Biochemist: The target is a bacterial DUF1904 domain-containing protein, with this sequence: MPHLRFRAVEAHIVESLVPTLLNELSSLLSTARNAFTFELINTQYFAEGGVYPMVEVLWFGREQQTQDQIAQVITDQIRQLLGADSHLAVVFIPLQRTAYYLDGQHF

The starting binder is this nanobody, numbered sequentially along its chain: QVQLVESGGGSVQPGESLRLSCQASGRLSDFNNVAWYRQAPGKQRELVARILSSGRAFYGDSAWGRFTISRDNTRNTVYLQMTSLNVEDTAVYYCNGKQVDDDYFGEPKEYWGRGTQVTVSS

This is the structural model for those sequences.
């Protein structure tokens, strides 16, 4: 269900984040823990601007208030590991249920 | 049957405090999150505060800085401490609890209390 994709962050940071993110996000969304996926996407950057962590959240979407709360959880937990002044982005990519197939059946 | 029962409502004057309680008939730890909502006459129901199983709390704009949500798993109770109440806080306050369904892709089970009235008037 929710798929979290991490960019521009070290693997050990992601490994440290998964247990605590899983706990709080499954609580916030009331979603089964085994519905979450967490992946690190390795990328090359071709700009002189700073590289900062980006988290993409692929989900079916809910109200804006819930989206804001998820963003706050992700931001707070990353900053606990990287420092309170860390720059990072959280991006939401809403999916349509009928465009998501699991074992040949859409939602 | 899981039930949520609110208490602690009443009539107070502006500037006073109230503490609302939401008691679960089962284990409070079985809820993924618990929230307080309120609805004033003629207005849409709005989130006041939410508390996750981790203890992390979120507050609606109307409650920020004045209200505190907390949980006590040993008493199976979630509290809303309200301070600096004003007349615009007059509403029925509802406890809401959500549990993950056994269905991997189903909607969470949602439970509502019957509400407790809070009235702020001079």
């Amino acid at each position: 269900m929710p798929h979290l994709r991490f960019r521009a962050v070290e693997a050990h940071i992601v490994e440290s984040l998964v247990p605590t993110l899983l706990n709080e996000l499954s609580s916030l969304l009331s979603t089964a823990r085994n519905a979450f996926t967490f992946e690190l996407i390795n990328t090359q950057y071709f700009a002189e601007g700073g590289v900062y962590p980006m988290v993409e959240v692929l989900w079916f979407g809910r109200e804006q208030q819930t989206q804001d709360q998820i963003a706050q959880v992700i931001t707070d937990q990353i900053r606990q590991l990287l420092g309170a002044d860390s720059h990072l982005a959280v991006v939401f990519i809403p999916l349509q249920r009928t465009a998501y197939y699991l074992d040949g059946q859409h939602f | 049957q899981v039930q949520l029962v609110e208490s602690g409502g009443g009539s107070v004057q502006p500037g006073e405090s109230l503490r609302l309680s939401c008691q679960a008939s089962g284990r409070l730890s079985d809820f993924n999150n618990v929230a307080w909502y309120r609805q004033a006459p003629g207005k849409q129901r709005e989130l006041v505060a939410r508390i996750l199983s981790s203890g992390r709390a979120f507050y609606g704009d109307s409650a920020w800085g004045r209200f505190t949500i907390s949980r006590d798993n040993t008493r199976n109770t979630v509290y809303l401490q309200m301070t600096s109440l004003n007349v615009e806080d007059t509403a029925v306050y509802y406890c809401n609890g959500k549990q993950v369904d056994d269905d991997y892709f189903g909607e969470p089970k949602e439970y509502w209390g019957r509400g407790t009235q809070v009235t702020v008037s001079s």

Structural biologist: All structures and outcomes here are computed predictions, with no assay behind them.

Biochemist: Does Q99→K in the binder's CDR3 weaken or strengthen binding?

Structural biologist: Neither; predicted binding is steady. Neither side chain makes a lasting target contact. Binder N32 gains a hydrogen bond to the backbone of target S26, to no evident benefit. The starting design remains the reference, our best so far.

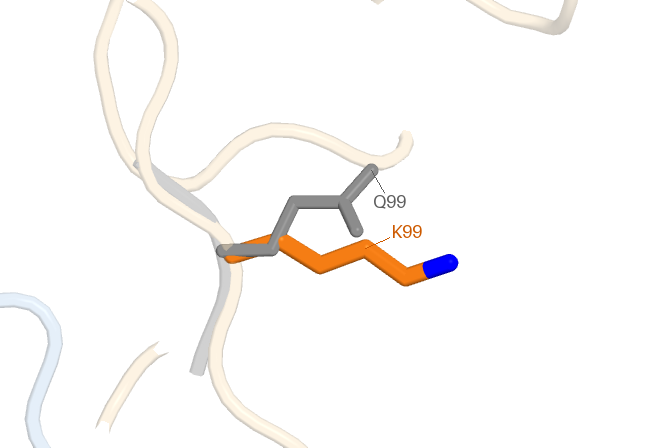
Q99→K, with no target residue near enough to draw; close-ups show old side chains in gray, new ones in orange and target residues in blue. Here and below, any dashes link polar atoms that lie close in one sampled model; the discussion ignores those that don't recur across predictions.

Biochemist: Would F58→Y in CDR2 help or hurt?

Structural biologist: Hurt, badly, in the prediction. The phenylalanine rests against target L28, Q69, Q72 and V73; with tyrosine, the nanobody cannot be placed reliably. The added hydroxyl may be costly to bury against leucine and valine. F58 stays.

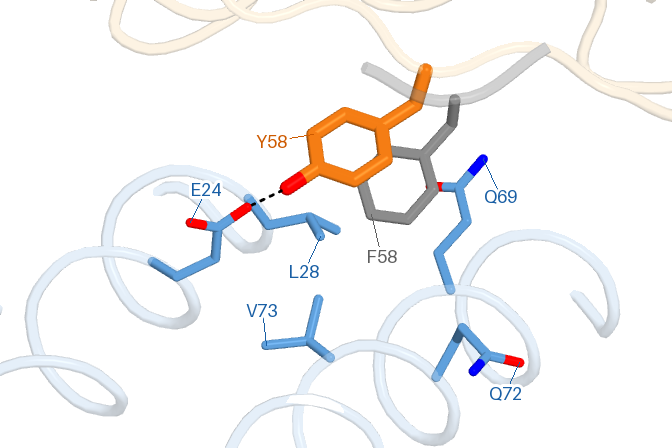
F58→Y with target E24, L28, Q69, Q72 and V73.

Biochemist: Do L52→Q and S54→R, both in CDR2, impair binding?

Structural biologist: Yes, predicted binding is severely impaired. The leucine lies against target E24, S27 and L28, whereas glutamine only hydrogen-bonds to S27. Arginine loses the serine's bond to target E24 and just grazes S27. The nanobody shifts, picking up target E63 but losing backbone bonds to S27. Either edit could be responsible, and neither is kept.

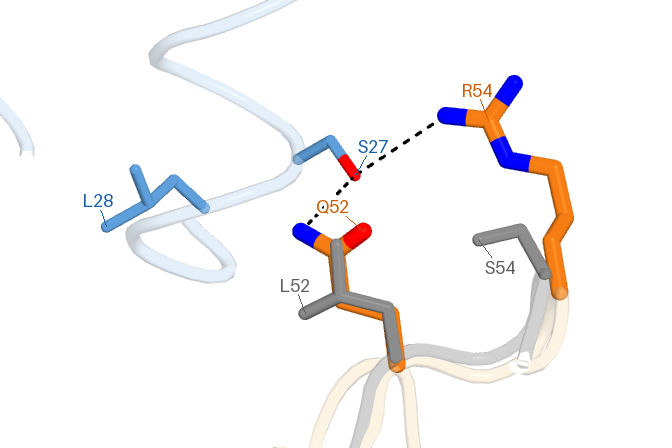
L52→Q and S54→R with target S27 and L28, the old binder overlaid on the new pose.

Biochemist: Tell me plainly whether N32→M in CDR1 with Y104→F in CDR3 helps or harms.

Structural biologist: Neither, really, as modelled. Methionine keeps the backbone bond to target S27 and the contact with S30, adding S26. Phenylalanine touches target N34 just as tyrosine does. With the main contacts preserved, the reference stands.

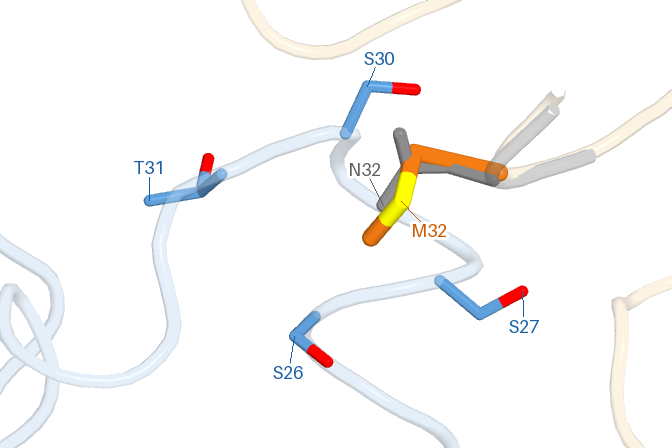
N32→M with target S26, S27, S30 and T31.

Biochemist: If we swap in S53→T in CDR2 and D102→E in CDR3, does the binder hold on differently?

Structural biologist: Yes, it is predicted to hold on better. Threonine, like serine, bonds to target S27 through backbone and side chain, and neither acid at 102 has a stable contact. Binder K98 no longer sits near the similarly charged target R62. That might help, as might threonine's more restricted motion, but neither edit is isolated. This becomes the reference.

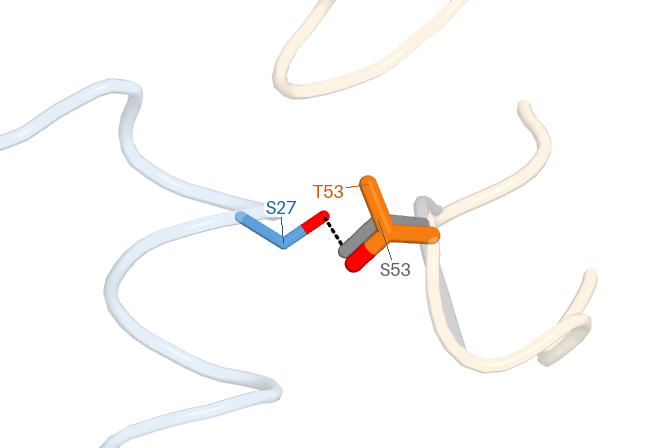
S53→T with target S27.

Biochemist: Classify T53→V with S54→L in CDR2: enhancing, neutral or detrimental?

Structural biologist: Detrimental, by prediction. Valine has threonine's shape without its hydroxyl, so it keeps the backbone bond to target S27 but loses the side-chain bond. Leucine leaves target E24 for N23, and binder L52 also loses E24. This polar patch seems poorly served by two nonpolar replacements. Both are dropped.

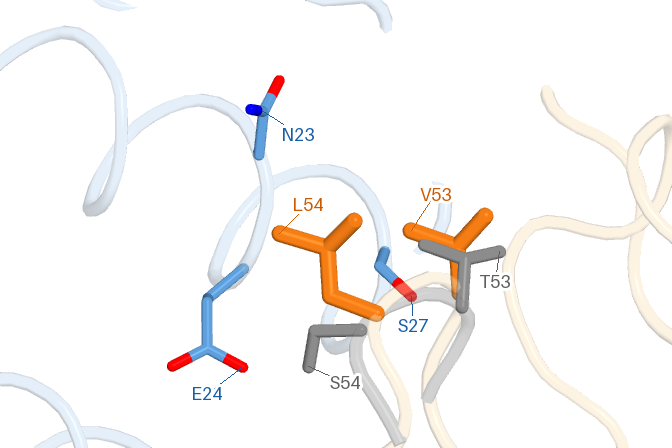
T53→V and S54→L with target N23, E24 and S27.

Biochemist: Do L52→T in CDR2 and K98→E in CDR3 weaken or strengthen binding?

Structural biologist: They weaken it in the model. Where lysine just touches target S30, glutamate hydrogen-bonds to it and forms a salt bridge with R62. Binder R50 gains polar contacts too. But the shorter threonine misses target E24, and binder S54 and R56 fit less closely there. Those losses may outweigh the new bonds. The reference is unchanged.

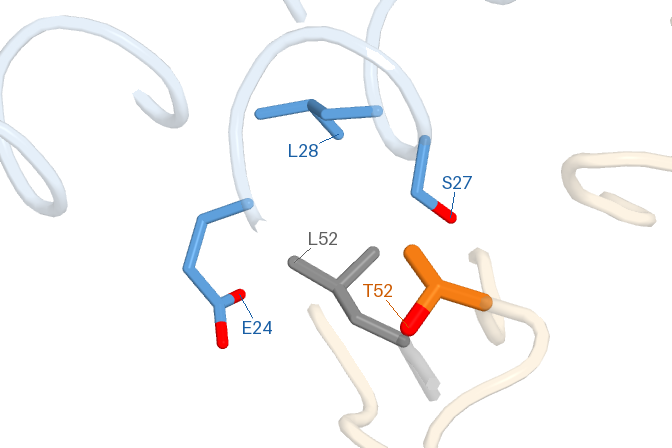
L52→T with target E24, S27 and L28.

Biochemist: Would N32→G in CDR1 with F58→W in CDR2 help or hurt?

Structural biologist: Neither, really, in the prediction. Glycine gives up contacts with target S26 and S30, retaining the backbone bond to S27. Tryptophan covers target L28, Q69 and V73, though not Q72, and binder R50 gains a bond to Q69. A larger ring apparently fits, so bulk alone is unlikely to explain tyrosine's result. Neither edit is carried forward.

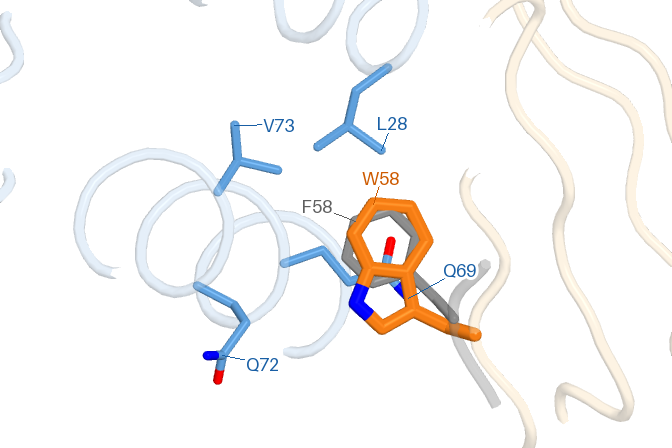
F58→W with target L28, Q69, Q72 and V73.

Biochemist: Does N32→D in CDR1 impair binding?

Structural biologist: No, it improves predicted binding. Aspartate keeps the backbone bond to target S27 and trades a bond to the S26 backbone for one to S30. A carboxylate is a strong acceptor for a serine hydroxyl, which plausibly explains the gain. This is the new reference.

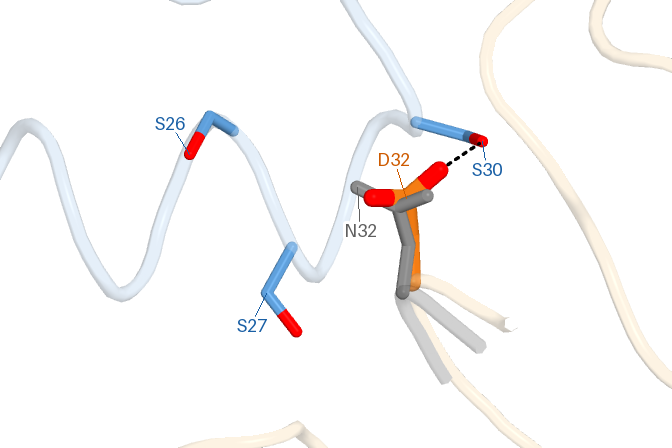
N32→D with target S26, S27 and S30.

Biochemist: Plainly, does N33→S in CDR1 with T53→H in CDR2 help or harm?

Structural biologist: It harms predicted binding greatly. The asparagine bonds to the backbone of target S27 and L28; serine, probably too short, only brushes S27. Histidine keeps the backbone bond to S27 but loses threonine's side-chain bond. Both edits strip bonds from the same helix, so their shares are unclear. Both are discarded.

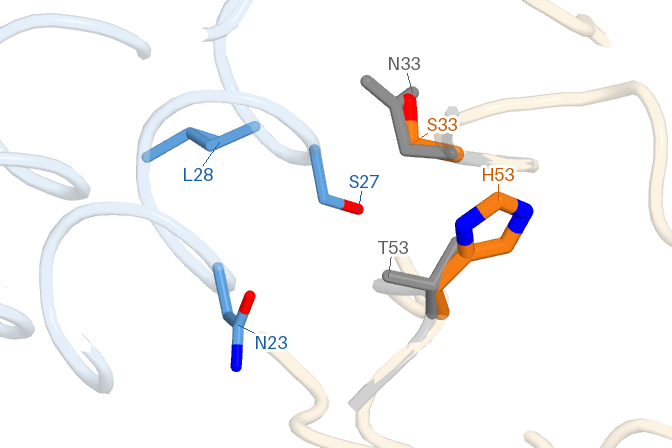
T53→H and N33→S with target N23, S27 and L28.

Biochemist: With F58→Y in CDR2 and E102→S in CDR3, is the hold any different?

Structural biologist: Yes, the modelled hold is far weaker. Tyrosine bonds to target E24 and keeps L28 and Q69, but leaves Q72 and V73. Binder T53 loses its bonds to target S27, and S54 its bond to E24. Position 102 loses only a faint contact with target A32. Given its earlier result alone, tyrosine is the likelier cause. The reference stands.

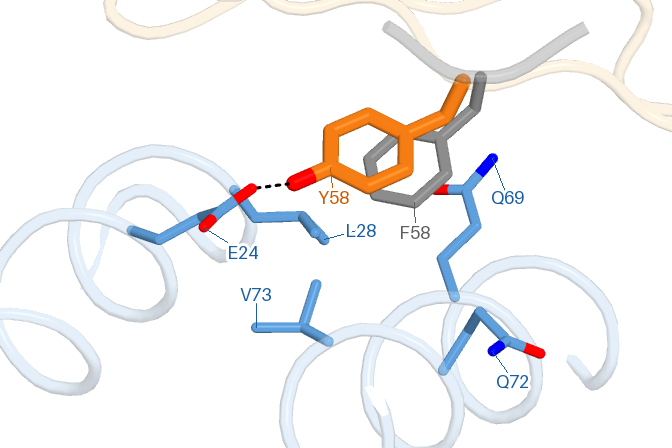
F58→Y with target E24, L28, Q69, Q72 and V73.

Biochemist: How would you classify S54→G in CDR2 with Y104→A in CDR3?

Structural biologist: Neutral, as computed. Glycine loses the bond to target E24, and alanine loses tyrosine's glancing contacts with target R97 and F107. Meanwhile binder F105 gains target M1, L102 and a backbone bond to R97. Either the removed side chains matter little or these gains compensate. Neither edit is adopted.

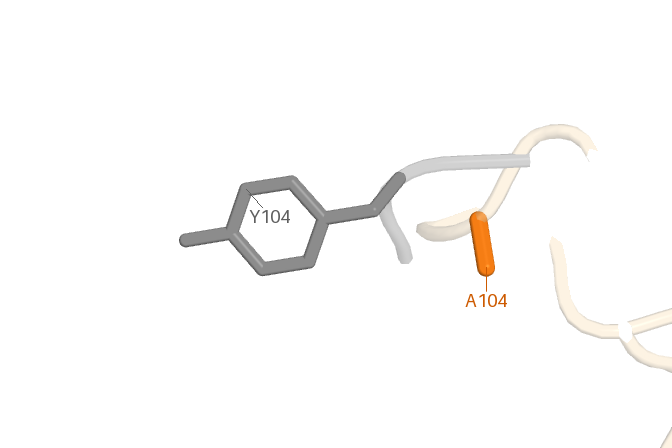
Y104→A, with no target residue near enough to draw.

Biochemist: Do T53→S in CDR2 and F105→I in CDR3 weaken or strengthen binding?

Structural biologist: They are predicted to weaken it. Serine keeps both bonds to target S27, and isoleucine touches target F107 as phenylalanine does, so the contacts don't explain the drop. Losing the methyl or the aromatic ring could matter. We keep the reference.

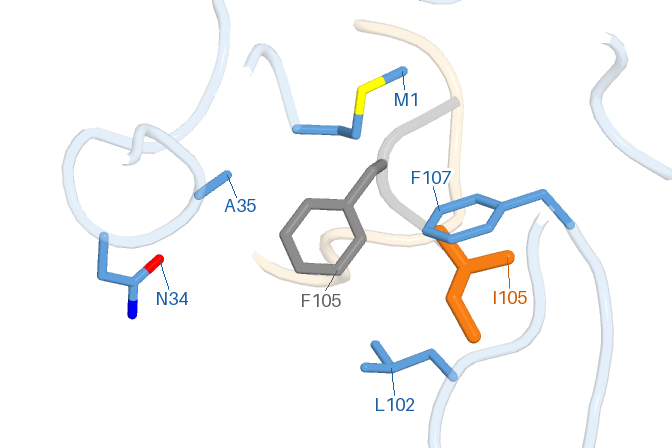
F105→I with target M1, N34, A35, L102 and F107.

Biochemist: Would L52→F with F58→Y in CDR2 help or hurt?

Structural biologist: Hurt, severely, by prediction. In the reference, both side chains meet target L28; the variant has no dependable placement. Tyrosine alone has that effect too, so we learn little about phenylalanine at 52. Neither is kept.

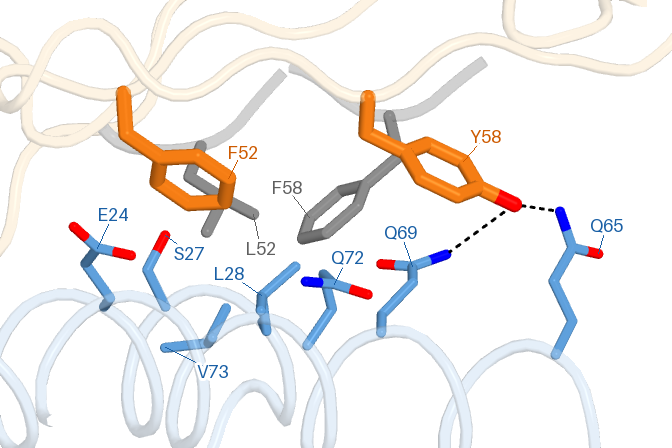
F58→Y and L52→F with target E24, S27, L28, Q65, Q69, Q72 and V73.

Biochemist: Do Y104→P and E107→Y in CDR3 impair binding?

Structural biologist: No, predicted binding improves. Proline, like the tyrosine it replaces, hardly meets the target. At 107, a salt bridge with target R97 gives way to a ring lying against that arginine. Binder F105 gains a backbone bond to R97 and contacts with target L102 and Q105. Proline may stiffen the loop while tyrosine adds contact area, but the credit can't be divided. The pair joins the reference.

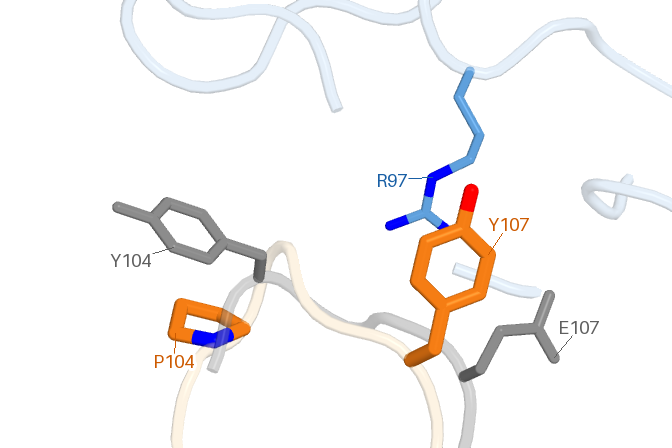
Y104→P and E107→Y with target R97.

Biochemist: Tell me whether T53→S in CDR2 with G106→I in CDR3 helps or harms.

Structural biologist: It harms, in the model. Serine again keeps both bonds to target S27, while isoleucine loses glycine's backbone bond to target R97. The loop may need a shape that glycine adopts easily, though serine could contribute to the loss. Both edits are dropped.

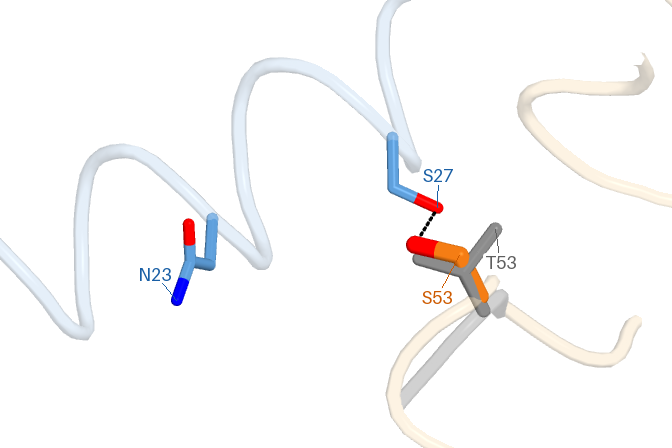
T53→S with target N23 and S27.

Biochemist: Which design is best overall?

Structural biologist: The one carrying N32→D, S53→T, D102→E, Y104→P and E107→Y. It has a confidently modelled interface and is predicted to bind far better than the start.

Its sequence is: QVQLVESGGGSVQPGESLRLSCQASGRLSDFDNVAWYRQAPGKQRELVARILTSGRAFYGDSAWGRFTISRDNTRNTVYLQMTSLNVEDTAVYYCNGKQVDEDPFGYPKEYWGRGTQVTVSS

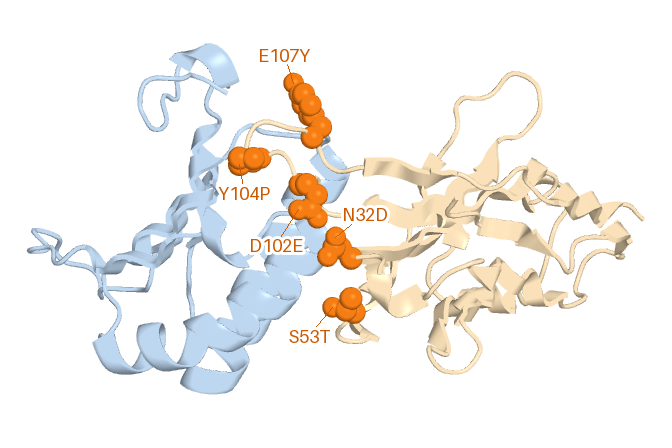
The final complex, with the target pale blue, the binder pale orange and side chains that differ from the start as orange spheres.

Biochemist: What does this target want from a binder?

Structural biologist: The predictions favor short polar side chains around target S27, L28 and S30: aspartate at binder 32, asparagine at 33 and threonine at 53. Beside them, they favor leucine at 52 and phenylalanine at 58 covering target L28, with tryptophan apparently tolerated at 58. Binder R56 forms salt bridges with target E24 and D76, though no edit probes it.

In CDR3, they favor phenylalanine at 105 against target L102 and F107, glycine at 106 bonding to the target's R97, and proline at 104 together with tyrosine at 107.

Above all, they argue against tyrosine at 58. On evidence from paired edits only, they also disfavor replacing L52, losing side-chain bonds at 33 and 53, and adding bulk at 54 or 106. A new salt bridge or hydrogen bond is no guarantee of better predicted binding when existing contacts loosen.